Client: A methionine lies among acidic residues at this site on a bacterial CRM domain-containing protein. What does a minibinder need there?

Target: MLTGKQKRHLRALGHSLKPIIQIGKKEIEEALINEVNAALEHHELIKVKLLESCMLDKHESSEMLARACNAQVAQILGRTFLLYRPAETPVIVLPAAAKPARAQS

Starting binder: QPPIEDLSEAELDRQMAEARAAFRASVGGPRGDQDFERFAVLYELKKRRLRRRARRRRRRRRRQ

Consultant: That is the target's M64, in a helix with E60, E63 and R67, beside loops bearing E27 and L56. The structures, and every verdict on binding, come from computation rather than measurement.

Client: Taking the starting binder as the parent sequence, what does K47->L do?

Consultant: It ranks far lower. The lysine, in binder helix 2, hydrogen-bonds to the backbone of target K26 and rests against E29. Leucine cannot make that bond, but without a reliable pose the cause is uncertain.

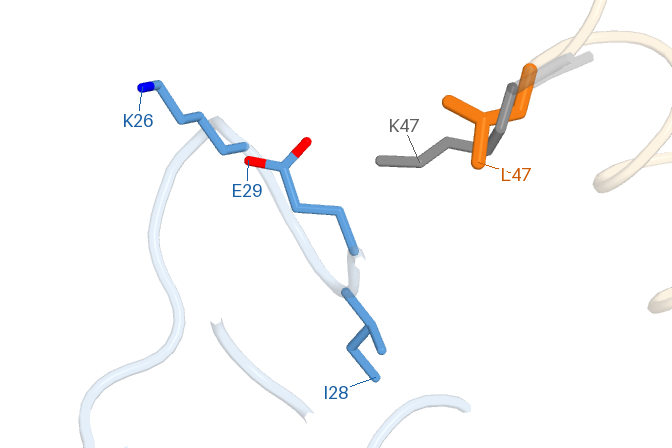
K47->L near target K26, I28 and E29, with the old side chain gray, the new orange and target residues blue. Only one of the repeated predictions is pictured each time, with dashes for its possible hydrogen bonds; the text goes by what most predictions agree on, which may be fewer bonds.

Client: What about F23->Y + R24->K + D33->S + F39->M?

Consultant: Predicted binding is much weaker, and no dependable pose emerges. In the parent, binder F23 and F39 lie against target E60, R24 pairs with D57 and E60, and D33 with R67. Any of these could matter.

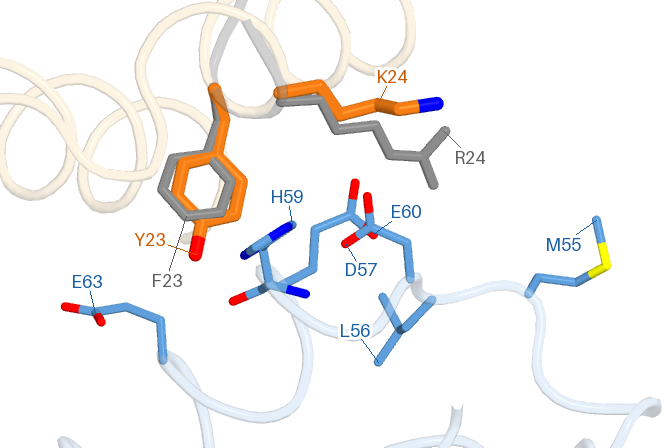
F23->Y and R24->K near target D57, H59, E60 and E63.

Client: And F36->Y?

Consultant: It is a poorer predicted binder. This helix 2 ring covers target E63, M64 and R67. An added hydroxyl may fit badly there, though the variant's placement is uncertain.

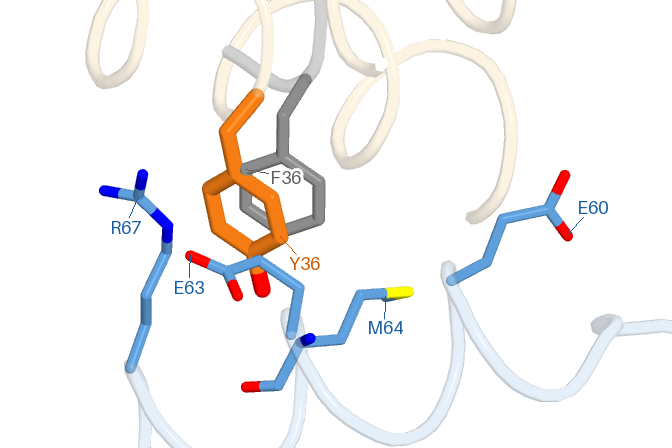
F36->Y beside target E63, M64 and R67.

Client: How does K47->R fare?

Consultant: It ranks higher and becomes the parent sequence. Arginine keeps the backbone bond to target K26 and adds salt bridges with E27 and E29. Its broad charged tip plausibly spans both acids in this setting.

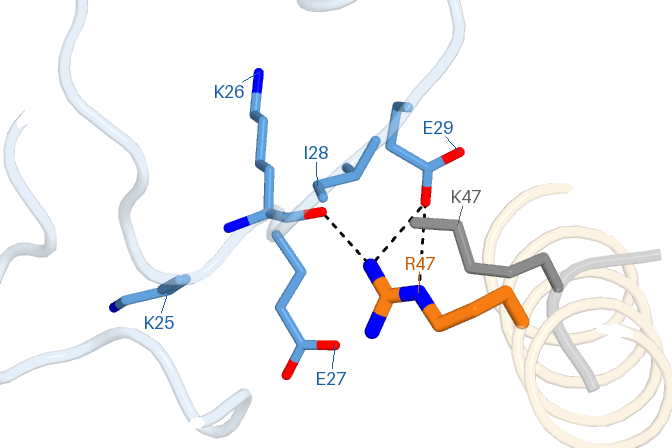
K47->R beside target K26, E27 and E29.

Client: What of R20->L + R24->E + P30->R?

Consultant: By the model, it is far less likely to bind, and it finds no convincing pose. Both helix 1 arginines form salt bridges with target E60, and R24 also with D57. Losing them and introducing an acid probably hurts. The binder's loop residue P30 has no steady contact to lose.

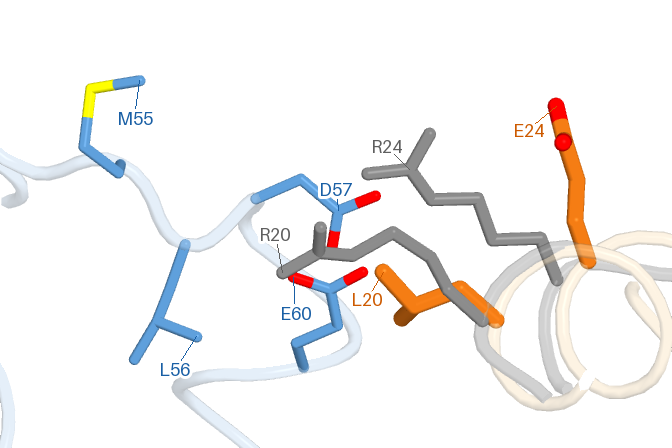
R20->L and R24->E near target D57 and E60.

Client: And R20->P + R24->E + E44->L?

Consultant: This too ranks far lower, with no trustworthy pose. The same arginines disappear, and proline may also distort helix 1. Binder E44 has no regular partner in the parent.

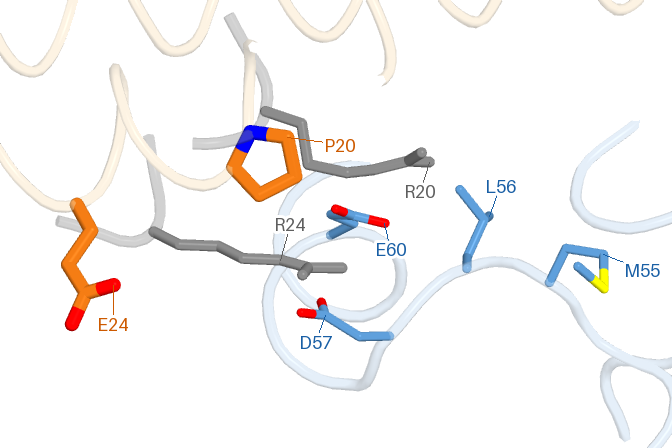
R20->P and R24->E near target D57 and E60.

Client: What happens with M16->F + V27->K + R61->E + R62->P?

Consultant: It is predicted to bind more tightly and is carried forward. In the binder's loop, K27 leans on target H59 as valine does; the other substituted positions make no steady contact. Binder R20 gains a hydrogen bond to the backbone of target M55, while some packing elsewhere goes. The contacts leave the gain largely unexplained.

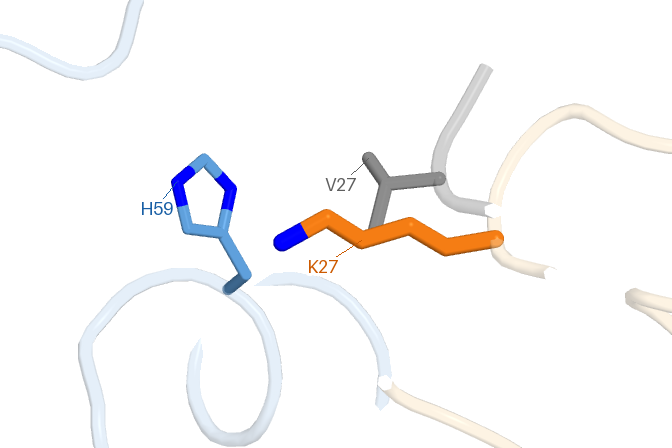
V27->K beside target H59.

Client: How about F23->Y + E44->Q + R63->P?

Consultant: This is a better predicted binder, so it becomes the parent sequence. Binder Q44 gains a hydrogen bond to the backbone of target I28, and R51 pairs with E29, although R47 loses its bridge to E27. Binder Y23 only grazes the target helix, and P63 has no steady partner. Removing an acid near an acidic loop may help, but no substitution is isolated.

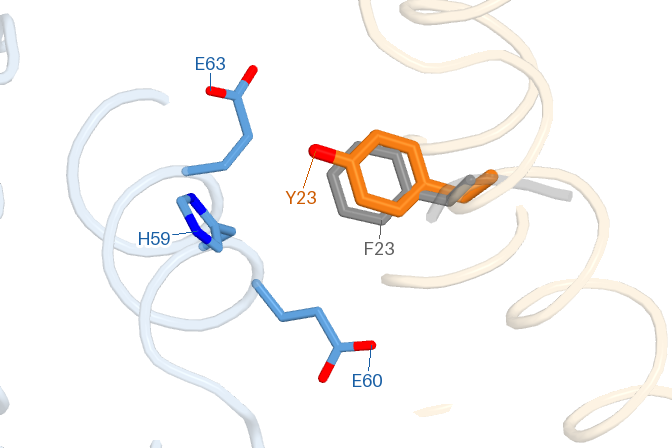
F23->Y beside target H59, E60 and E63.

Client: What does D33->R + A40->S + R47->K give?

Consultant: Much weaker predicted binding. Binder position 33 trades a salt bridge with target R67 for like-charge proximity, a plausible penalty. Binder K47 pairs with target E27 instead of E29, Q44 loses its backbone bond, and position 40 still just brushes M64.

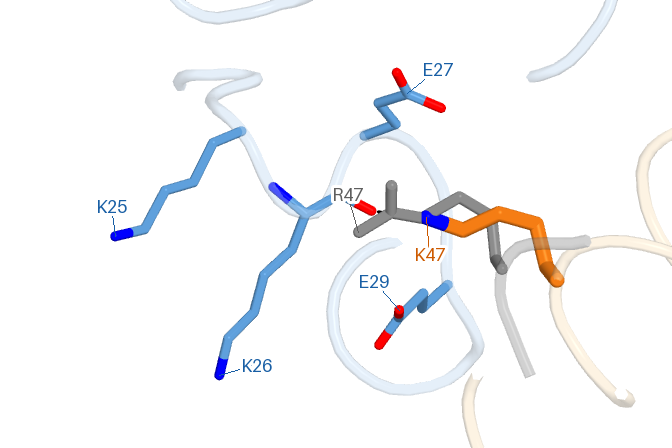
R47->K beside target K25, K26, E27 and E29.

Client: And Y43->H + Q44->K + R47->M?

Consultant: It ranks far lower. In helix 2, histidine keeps tyrosine's hydrogen bond to target E27 and its packing against L56 and M64, but loses I28. Binder K44 also lets go of I28, and M47 merely rests on E27. The grip on this target loop seems to loosen overall.

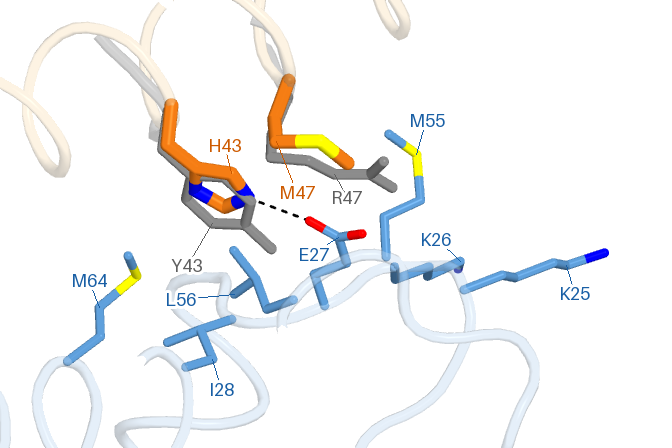
Y43->H and R47->M near target E27, I28, L56 and M64.

Client: What about E9->D + E37->R + R47->V?

Consultant: Predicted binding is stronger, and this becomes the parent sequence. Valine lies against target E27, giving up arginine's bonds to K25 and E29, so position 47 need not be charged. Binder D9 makes no steady contact and R37 scarcely reaches target R67. New packing of binder F39 on target L56, and binder K46 on M55, may compensate.

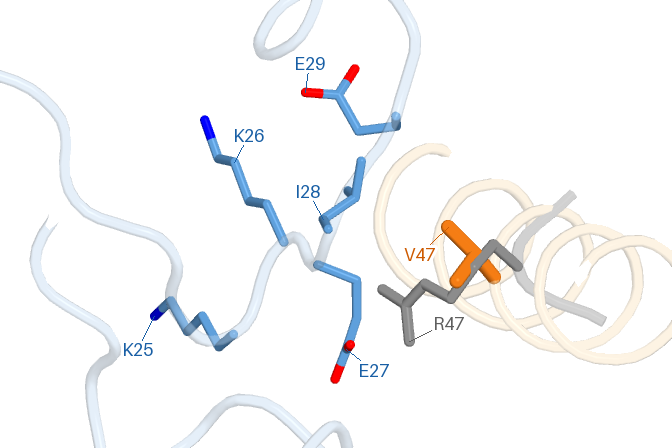
R47->V beside target K26, E27 and E29.

Client: How does F36->L + R37->Q + F39->Y compare?

Consultant: It ranks about the same, so the parent stays. The pose shifts: binder L36 moves toward target H59 and E60, Q37 hydrogen-bonds to E63 and R67, and Y39 to E60. Binder R20 loses its bond to target M55, and the gains and losses apparently cancel.

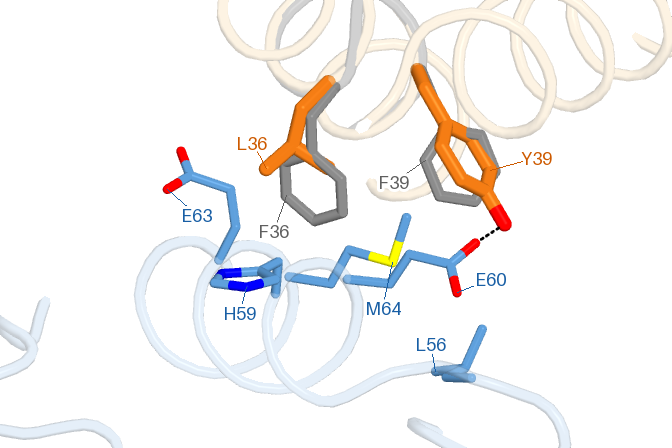
F36->L and F39->Y near target H59, E60, E63 and M64.

Client: And R20->K + Y23->H + Y43->A?

Consultant: The model finds it far less likely to bind and cannot place it reliably. Alanine removes a ring touching target E27, I28, M55, L56 and M64, a likely cost. Binder R20's hold on M55 and E60 may suffer too, whereas Y23 has little contact to lose.

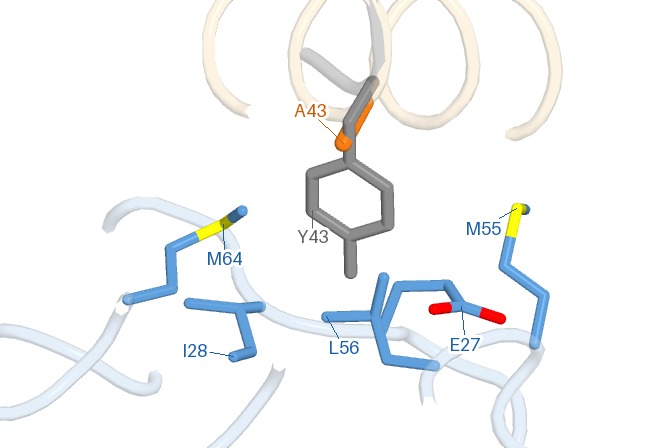
Y43->A near target E27, I28, M55, L56 and M64.

Client: What does F39->L do?

Consultant: It is a far poorer predicted binder, with no settled pose. The helix 2 phenylalanine sits against target L56 and E60. Leucine is also nonpolar, so the ring's size and flat shape probably matter.

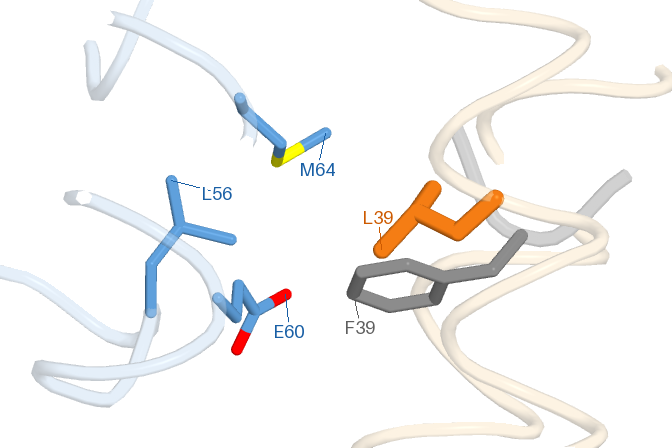
F39->L near target L56, E60 and M64.

Client: What of R24->K + F36->Y + Y43->F?

Consultant: It is predicted to bind much more weakly. In a different pose, binder K24 lacks the salt bridges to target D57 and E60, and Y36 leaves M64 for E60. Without a hydroxyl, binder F43 forms neither hydrogen bond to target E27 or I28. These conservative substitutions may share the blame.

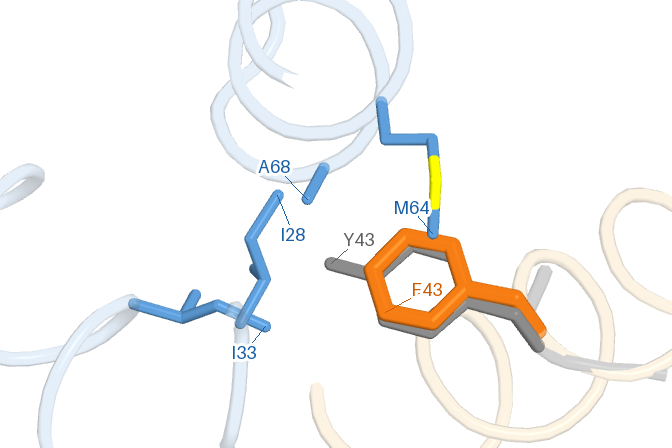
Y43->F near target I28, M64 and A68.

Client: And R24->L + K27->R + F36->W?

Consultant: It ranks far lower and yields no credible pose. Leucine cannot pair with target D57 or E60, and tryptophan may crowd the surface around M64. Binder K27 only skims target H59 in the parent.

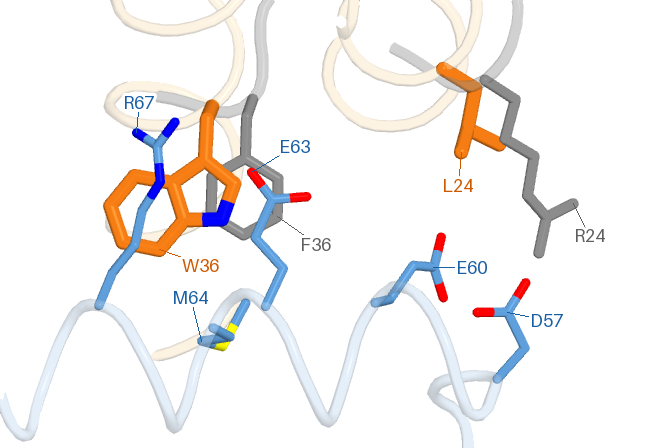
R24->L and F36->W near target D57, E60, M64 and R67.

Client: Which design comes out best?

Consultant: The variant that adds E9->D + E37->R + R47->V. It ranks far above the start, with a confidently predicted interface.

Its sequence: QPPIEDLSDAELDRQFAEARAAYRASKGGPRGDQDFRRFAVLYQLKVRRLRRRARRRRRREPPQ

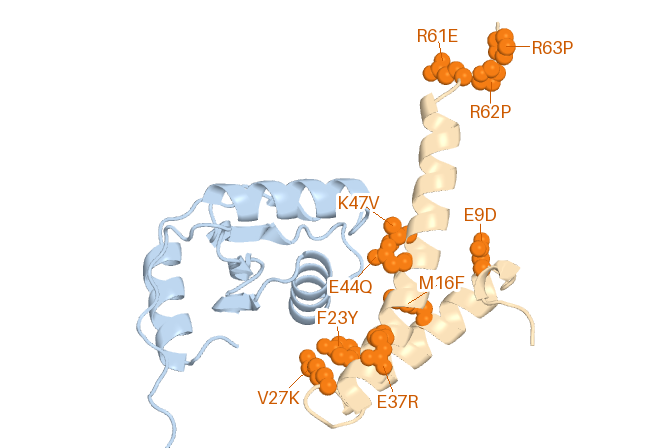
The final complex, with the target pale blue, the binder pale orange and side chains that differ from the start as orange spheres.

Client: So what does this target want?

Consultant: The predictions favor aromatic rings along binder helix 2: F36 over target M64, F39 against L56, and Y43 packing on both while hydrogen-bonding to E27 and I28. They favor charge matching around those rings, with binder R20 and R24 facing the target's D57 and E60 patch, and D33 opposite R67. Binder Q44 adds a backbone bond, while position 47 depends on context, with arginine and valine each appearing in higher-ranked variants.

They disfavor leucine at binder positions 39 and 47 and tyrosine at 36, each tested alone. Replacing R24 or Y43, or reversing the charge at 33, also looks unfavorable, though that evidence comes only from combined substitutions.